Q: What is the target, and what is the starting binder?

The target, YcgL domain-containing protein CKO_01183 or one domain of it: MFCVIYRSSKRDQTYLYVEKKDDFSRVPEDLMKGFGQPTLAMILPLDGRKKLVNADLEKVKQALTDQGYYLQLPPPPEDLLKQHLSAPGENKPDAKS

The starting antibody Fv: VH: QVQLQQSGPELVKPGASVKISCKASGYTITSHSDSWVKQRPGEGPEWIGRIFPGLGLTSSTGKFKDKATLTADKSSNTAYIHLSSLTSEDSAVYFCARQVLPDSPTYWGQGTTLTVSS VL: DIQMTQSPASLSASVGEAVTITCRLSENIEDYLAWYQQKQGKSPQLLVYRATKLEEGVPSRFSGSGSGTQFSLKINSLQPEDFGTYYCQHYLLDPETFGGGTKLEIK

In silico complex, binder last:
Amino acid sequence: MFCVIYRSSKRDQTYLYVEKKDDFSRVPEDLMKGFGQPTLAMILPLDGRKKLVNADLEKVKQALTDQGYYLQLPPPPEDLLKQHLSAPGENKPDAKS
Amino acid sequence: QVQLQQSGPELVKPGASVKISCKASGYTITSHSDSWVKQRPGEGPEWIGRIFPGLGLTSSTGKFKDKATLTADKSSNTAYIHLSSLTSEDSAVYFCARQVLPDSPTYWGQGTTLTVSS
Amino acid sequence: DIQMTQSPASLSASVGEAVTITCRLSENIEDYLAWYQQKQGKSPQLLVYRATKLEEGVPSRFSGSGSGTQFSLKINSLQPEDFGTYYCQHYLLDPETFGGGTKLEIK
Repeated sequence: MFCVIYRSSKRDQTYLYVEKKDDFSRVPEDLMKGFGQPTLAMILPLDGRKKLVNADLEKVKQALTDQGYYLQLPPPPEDLLKQHLSAPGENKPDAKS
Repeated sequence: QVQLQQSGPELVKPGASVKISCKASGYTITSHSDSWVKQRPGEGPEWIGRIFPGLGLTSSTGKFKDKATLTADKSSNTAYIHLSSLTSEDSAVYFCARQVLPDSPTYWGQGTTLTVSS
Repeated sequence: DIQMTQSPASLSASVGEAVTITCRLSENIEDYLAWYQQKQGKSPQLLVYRATKLEEGVPSRFSGSGSGTQFSLKINSLQPEDFGTYYCQHYLLDPETFGGGTKLEIK
């Protein structure tokens, strides 16, 4: 199993994982609008044979299986991460001010 | 504008360790991945591995998994390769390079010469 | 790991001639292939990325072609400054390995 990782053009340290290169069909439209133009960052094999330091790989595998994407946000300065994970989020970006 | 400045040459004894630095300017290391490349005299480049600080990911070949440790320091915008248990086989020039991206040029450091001499 | 076979290993040609260097891979890497020129004692210099796109400042006599598993670098109308060693590198998947190199000598 592979995942394809894209960097956001609109948000710092924000990455979107999908199962197939250039296939965002399972990603909510509003998420893609907030993410902006995706830039290919990496293609990652999820077979577990290579040394990776990201302990969240099982979480990524589960999300790709369940919904077809995984959104990685930067560590929050506060508890705002859950608001950003809401798909239809009209979250005001107070953290951006 | 983008520059990768590596630390100076190293002369070390077998069995020692060394840490080579690669300071980035003109971009933030959390936004890209950086690769490390080994080149012995008269040989072609050999890819060691990469670090993607923004993803918290490192990757290396099996040949280097016990030889090289890749780290990064966001506050100084600097990537590092730590080489351990040095032998004469580790004598080479080591390069850092910003990963080639679909729409971005690649930038290379100037290289760091490592000499392991008994 | 993806195997790369770069050919020829060495090449001798006259100024004004055209030469072609090839890279074959064991797996489909789409177009994520780069070509480098390396002068003695220098870092590799990027010539081509995404198989066909010339890096800024690279003369138009250089061109890359191919996709999937077979790629070529062509140099039209060789100049004296084109001698050196050329490498291909794939970068779709880790490890991002280099080809074995082609040493180009100008007669």

Where do they meet?

A: The site covers strand residues including F2, I5, R7, Y15 and T39 through P45, plus loop residues such as K21 and R49 through N54. Binder residues carry H: or L: for the heavy or light chain, numbered sequentially along each, and target residues have no prefix. All structures and binding effects here are computed, not measured.

Q: What does H:L57I/L:E30Y do to the starting design?

A: It ranks worse. H:L57 originally rests against N54, and L:E30 forms a salt bridge with K21. Tyrosine cannot supply that charge, which may matter, but the variant has no reliable pose to inspect.

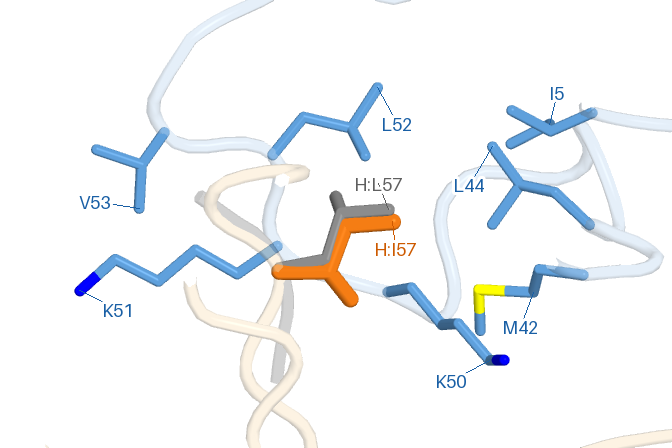
H:L57I is shown near target M42, L44 and L52, with the old side chain gray, the new one orange and target residues blue. Dashes in these pictures mark polar contacts in a single prediction; the text goes by what most predictions agree on, which may be fewer bonds.

Q: And H:L55H/L:E30Q?

A: Predicted affinity falls, and the binder's placement is again uncertain. Histidine is more polar than the leucine lying against I5 and Y15, while glutamine removes the charge facing K21. Either could be responsible.

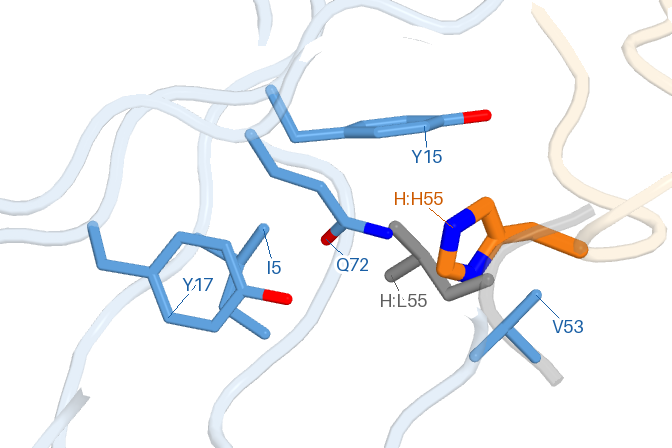
H:L55H is shown with target I5, Y15 and Y17.

Q: How does H:S31W/L:L92Y fare?

A: The pair is expected to hurt. H:S31 hydrogen-bonds to R7 through its backbone, and L:L92 leans on I43. Large rings may crowd these spots, though no dependable pose emerges to confirm it.

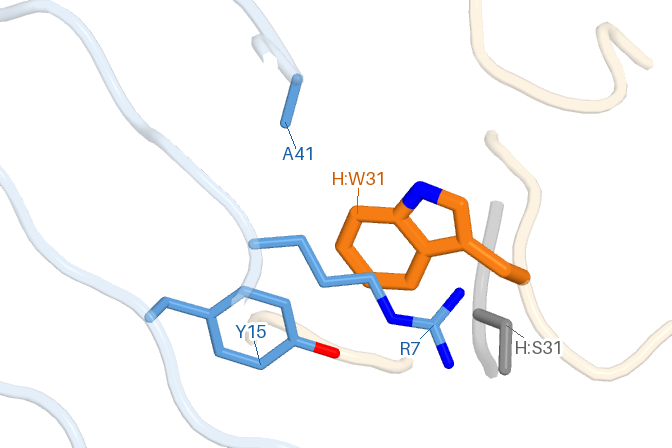
H:S31W is shown with target R7, Y15 and A41.

Q: What about H:I29Y/L:L93I?

A: This ranks better and becomes the current lead. Isoleucine at L:93 keeps leucine's contacts with F2 and I43 and adds P45, suggesting a closer fit to that nonpolar patch. H:57 also reaches L44, although backbone hydrogen bonds from H:T30 to Y15 and L:D94 to K50 disappear. H:29 makes no consistent contact either way, but could contribute indirectly.

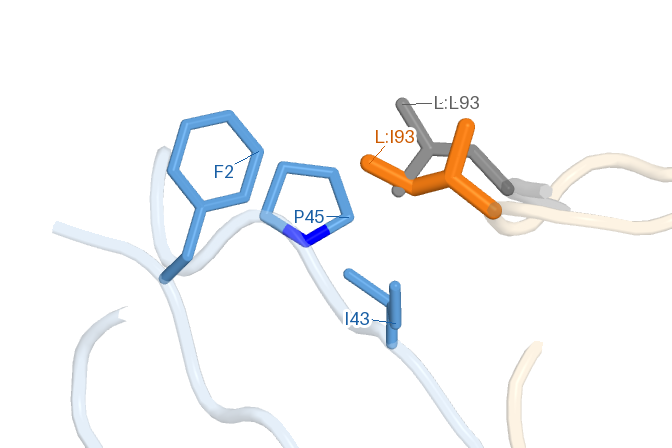
L:L93I is shown with target F2, I43 and P45.

Q: What happens with H:L57Q/H:S59W?

A: Predicted affinity drops sharply, with no trustworthy pose. In the current lead, H:L57 lies against M42, L44 and N54, while H:S59 just grazes L44, K51 and L52. A polar amide may suit that largely greasy surface poorly, and tryptophan may lack room.

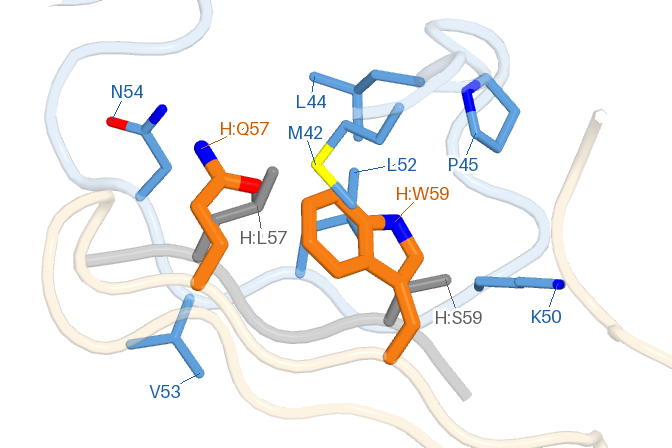
H:L57Q/H:S59W is shown near target M42, L44, L52 and N54.

Q: And H:L57E/L:Y32H?

A: It ranks far worse, and the pose is unresolved. Glutamate would put a charge beside M42 and L44, and histidine offers less surface than the tyrosine covering K21 and L40. Both are plausible costs.

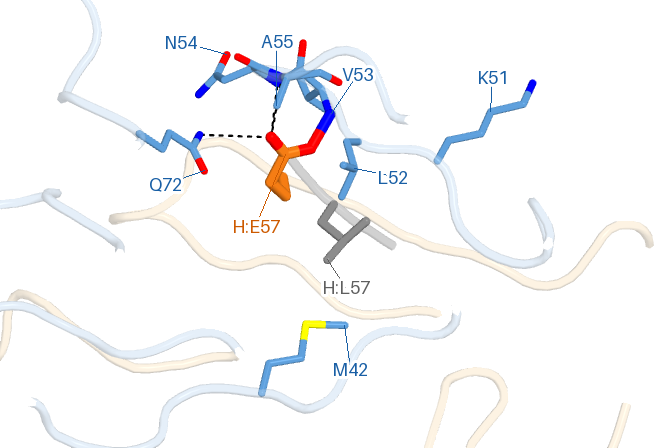
H:L57E is shown near target M42, L52 and N54.

Q: What comes of H:T58K/H:V100Q?

A: This step is expected to hurt. Lysine at H:58 touches V53, but threonine's backbone hydrogen bond to that residue is gone. H:100 has no stable contact before or after. L:D94 gains K50, yet H:F52 loses Y15 and H:L57 loses L44, so weaker packing may be the cost.

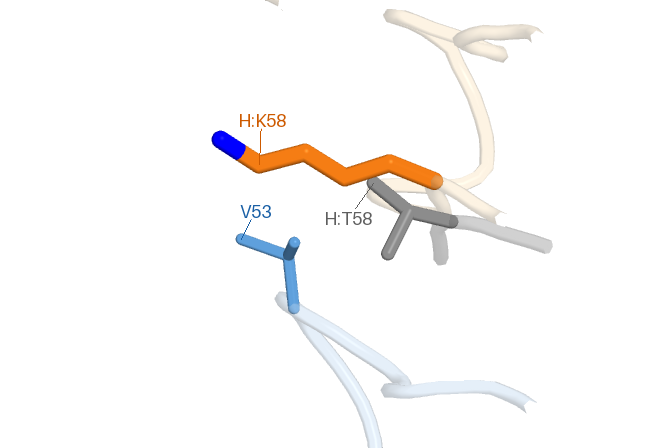
H:T58K is shown with target V53.

Q: How about H:S31K/L:L92T?

A: Predicted affinity declines. In the current lead, H:S31 hydrogen-bonds to R7 and touches Y15. Lysine loses both interactions and sets its positive charge near R7, probably an unfavorable pairing. Threonine at L:92 only brushes I43, where leucine covers both I43 and K21. L:E30 and L:Y32 also lose packing against K21.

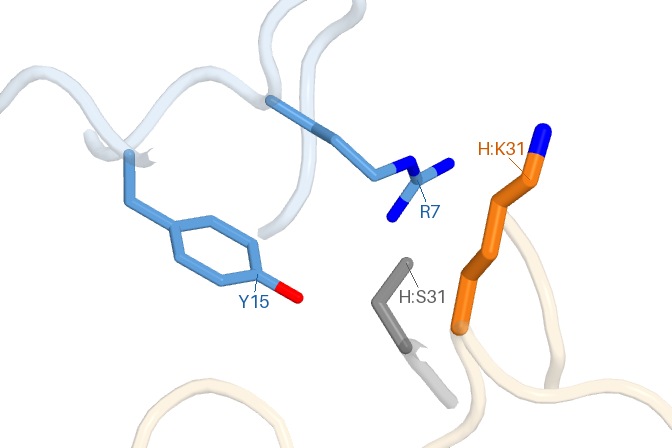
H:S31K is shown with target R7 and Y15.

Q: What does H:L55I/H:T58A do?

A: Predicted affinity rises, and both replacements enter the current lead. Isoleucine at H:55 retains I5 and Y15, trades Y17 for M42, and shifts its backbone hydrogen bond from N54 to Q72. Its branched shape may fit this hydrophobic surface better. Alanine gives up the H:58 bond to V53, and H:P102 and L:Y32 lose packing, so the contacts explain the gain only partly.

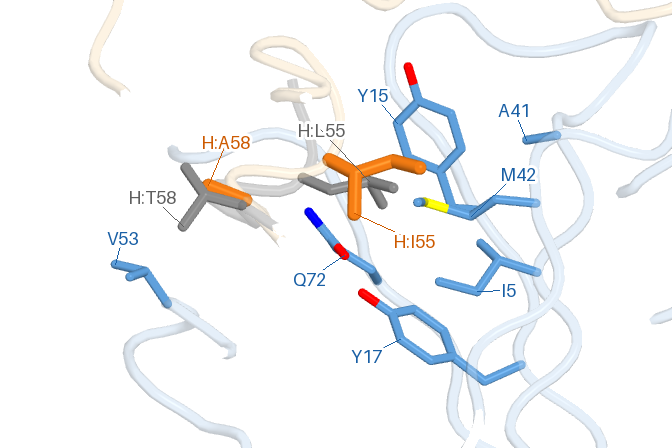
H:L55I/H:T58A is shown near target I5, Y15, M42 and Q72.

Q: And H:R50Y/H:S59T?

A: This is expected to hurt badly. Tyrosine still meets M42, as arginine does, and threonine newly touches K50. However, the pose shifts and L:D94 loses its backbone hydrogen bond with I43. The new side chains may push the binder out of register with that strand.

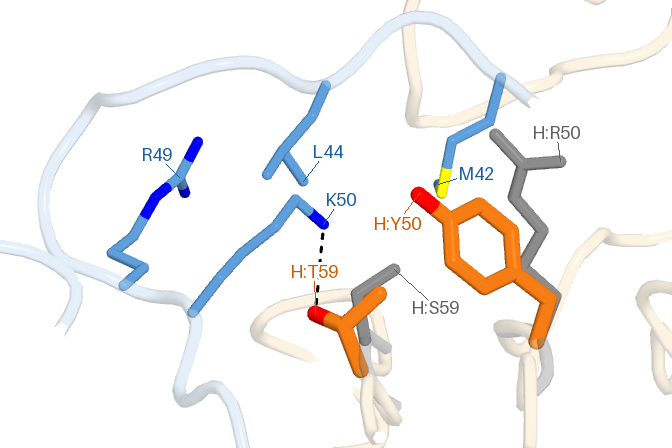
H:R50Y/H:S59T is shown near target M42 and K50, with the old binder laid onto the new pose.

Q: What about H:L57V/H:L101I?

A: The design ranks better, making it the current lead. Valine stays nonpolar and keeps M42, exchanging L44 and L52 for N54. Isoleucine at H:101 lightly brushes R7 and T39 as well as L40. H:P102 regains L40 and L:I93 regains P45, hinting that the whole interface settles more comfortably.

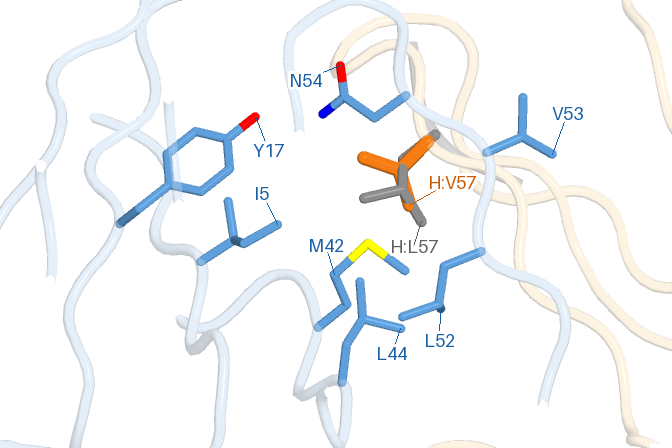
H:L57V is shown with target M42, L44, L52 and N54.

Q: How does H:G56N/H:I101L compare?

A: It ranks worse. Asparagine skims V53 and N54 just as glycine does, and leucine at H:101 retains only a faint touch on T39. H:I55 loses its bond to Q72, perhaps because that loop needs glycine's flexibility, though the reversion at H:101 could also matter.

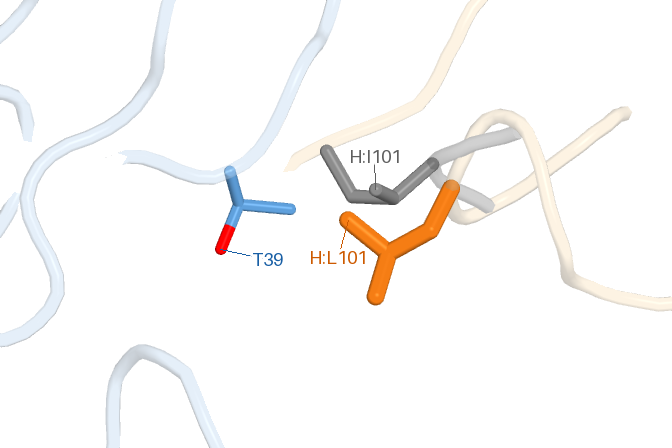
H:I101L is shown with target T39, with the old binder laid onto the new pose.

Q: What follows from H:F52L/H:P102K?

A: Predicted affinity goes down. Leucine at H:52 keeps A41 and M42 but swaps Y15 for I5, and lysine at H:102 keeps L40 but loses A41. Despite new hydrogen bonds elsewhere, H:I55 loses I5, M42 and its bond to Q72. The aromatic ring or the rigid proline may help hold this region together.

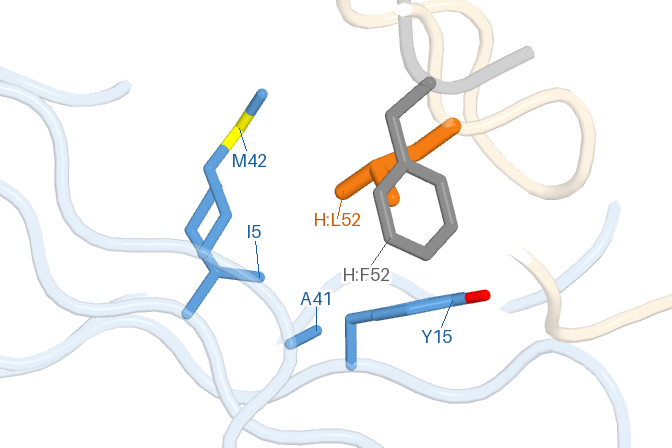
H:F52L is shown with target I5, Y15, A41 and M42.

Q: And H:S104N/L:E96L?

A: These replacements are expected to help and join the current lead. Neither position contacts the target steadily, before or after, so the effect is presumably indirect. H:I101 now presses against R7 and A41, while H:P102 loses L40 and framework residues H:A68 and H:T69 lose hydrogen bonds to K51. The contacts offer no clear explanation.

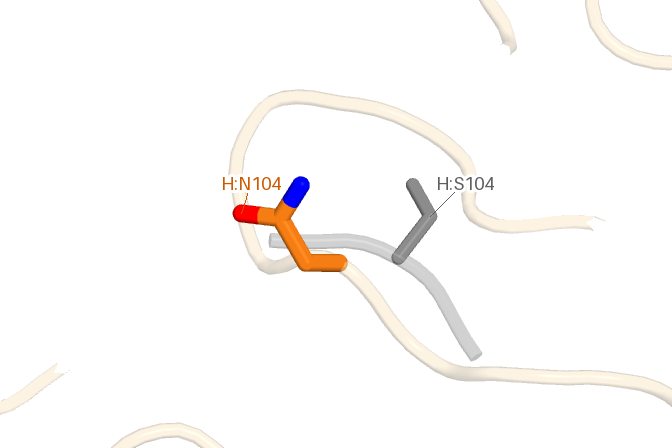
H:S104N is shown, with no target residue close enough to be drawn.

Q: What does H:F52V/L:D94W do?

A: It ranks much worse. Valine holds M42 but loses A41. Tryptophan preserves the L:94 backbone bond with I43 and the L44 contact, and adds M42. Meanwhile H:R50 loses M42, and H:I101 loses R7 and T39. Shrinking one side chain and enlarging the other may upset the central packing.

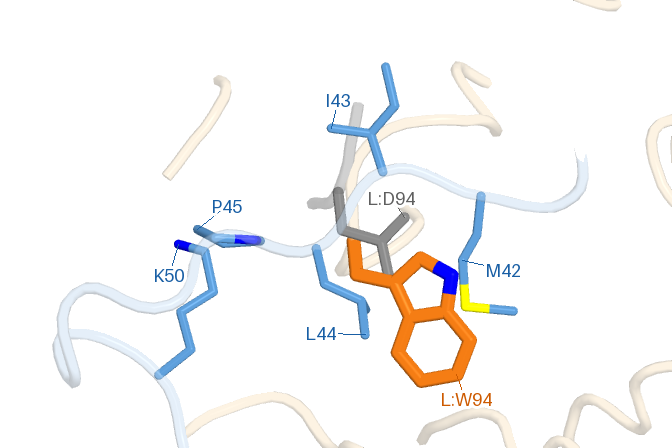
L:D94W is shown with target M42, I43 and L44.

Q: How does H:V57Y/L:L92I fare?

A: Predicted affinity falls. Tyrosine extends beyond M42 to L44 and L52, while isoleucine at L:92 keeps I43 but loses K21. L:D94 loses both L44 and its backbone bond with I43, which may outweigh the added contacts.

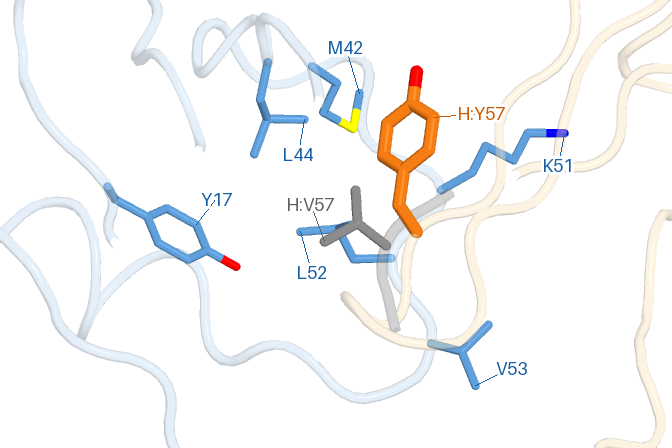
H:V57Y is shown with target M42, L44 and L52.

Q: Which design comes out best overall?

A: The one carrying H:I29Y/H:L55I/H:L57V/H:T58A/H:L101I/H:S104N/L:L93I/L:E96L. It ranks far better than the start, and its predicted interface is confident.

Its sequence: VH: QVQLQQSGPELVKPGASVKISCKASGYTYTSHSDSWVKQRPGEGPEWIGRIFPGIGVASSTGKFKDKATLTADKSSNTAYIHLSSLTSEDSAVYFCARQVIPDNPTYWGQGTTLTVSS VL: DIQMTQSPASLSASVGEAVTITCRLSENIEDYLAWYQQKQGKSPQLLVYRATKLEEGVPSRFSGSGSGTQFSLKINSLQPEDFGTYYCQHYLIDPLTFGGGTKLEIK

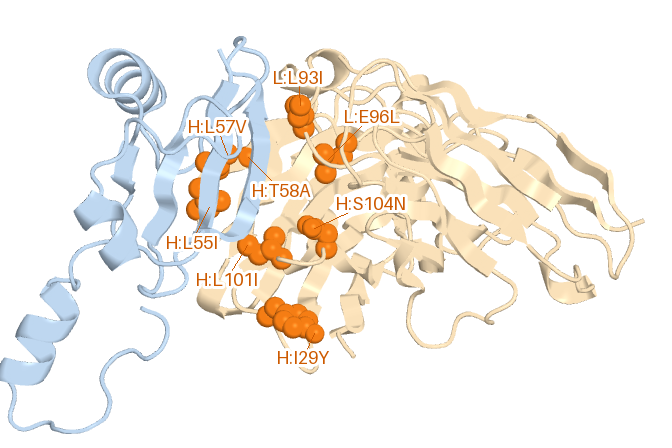
The whole final complex is shown, with the target pale blue, the binder pale orange and side chains that differ from the start as orange spheres.

Q: So what does this target want from a binder?

A: The predictions favor nonpolar coverage of the strand from T39 to P45 and its neighbors, though every replacement comes paired, so individual preferences are inferences. Isoleucine suits H:55 against I5, Y15 and M42, H:101 against R7, T39 and A41, and L:93 against F2, I43 and P45. Around M42, they favor phenylalanine at H:52, arginine at H:50 and a compact valine at H:57. Leucine remains preferred at L:92, spanning K21 and I43, as does tyrosine at L:32 beside L40.

The favored polar anchors are a small hydrogen-bonding H:S31 at R7, an acidic L:E30 at K21, L:D1 paired with R49, and backbone bonds from L:D94 to I43 and H:I55 to Q72.

The predictions argue against positive charge beside R7, removing the acid facing K21, shrinking H:52, and polar or bulky residues at H:57. Extra contacts from a large ring are not expected to help when they come with the loss of established ones nearby.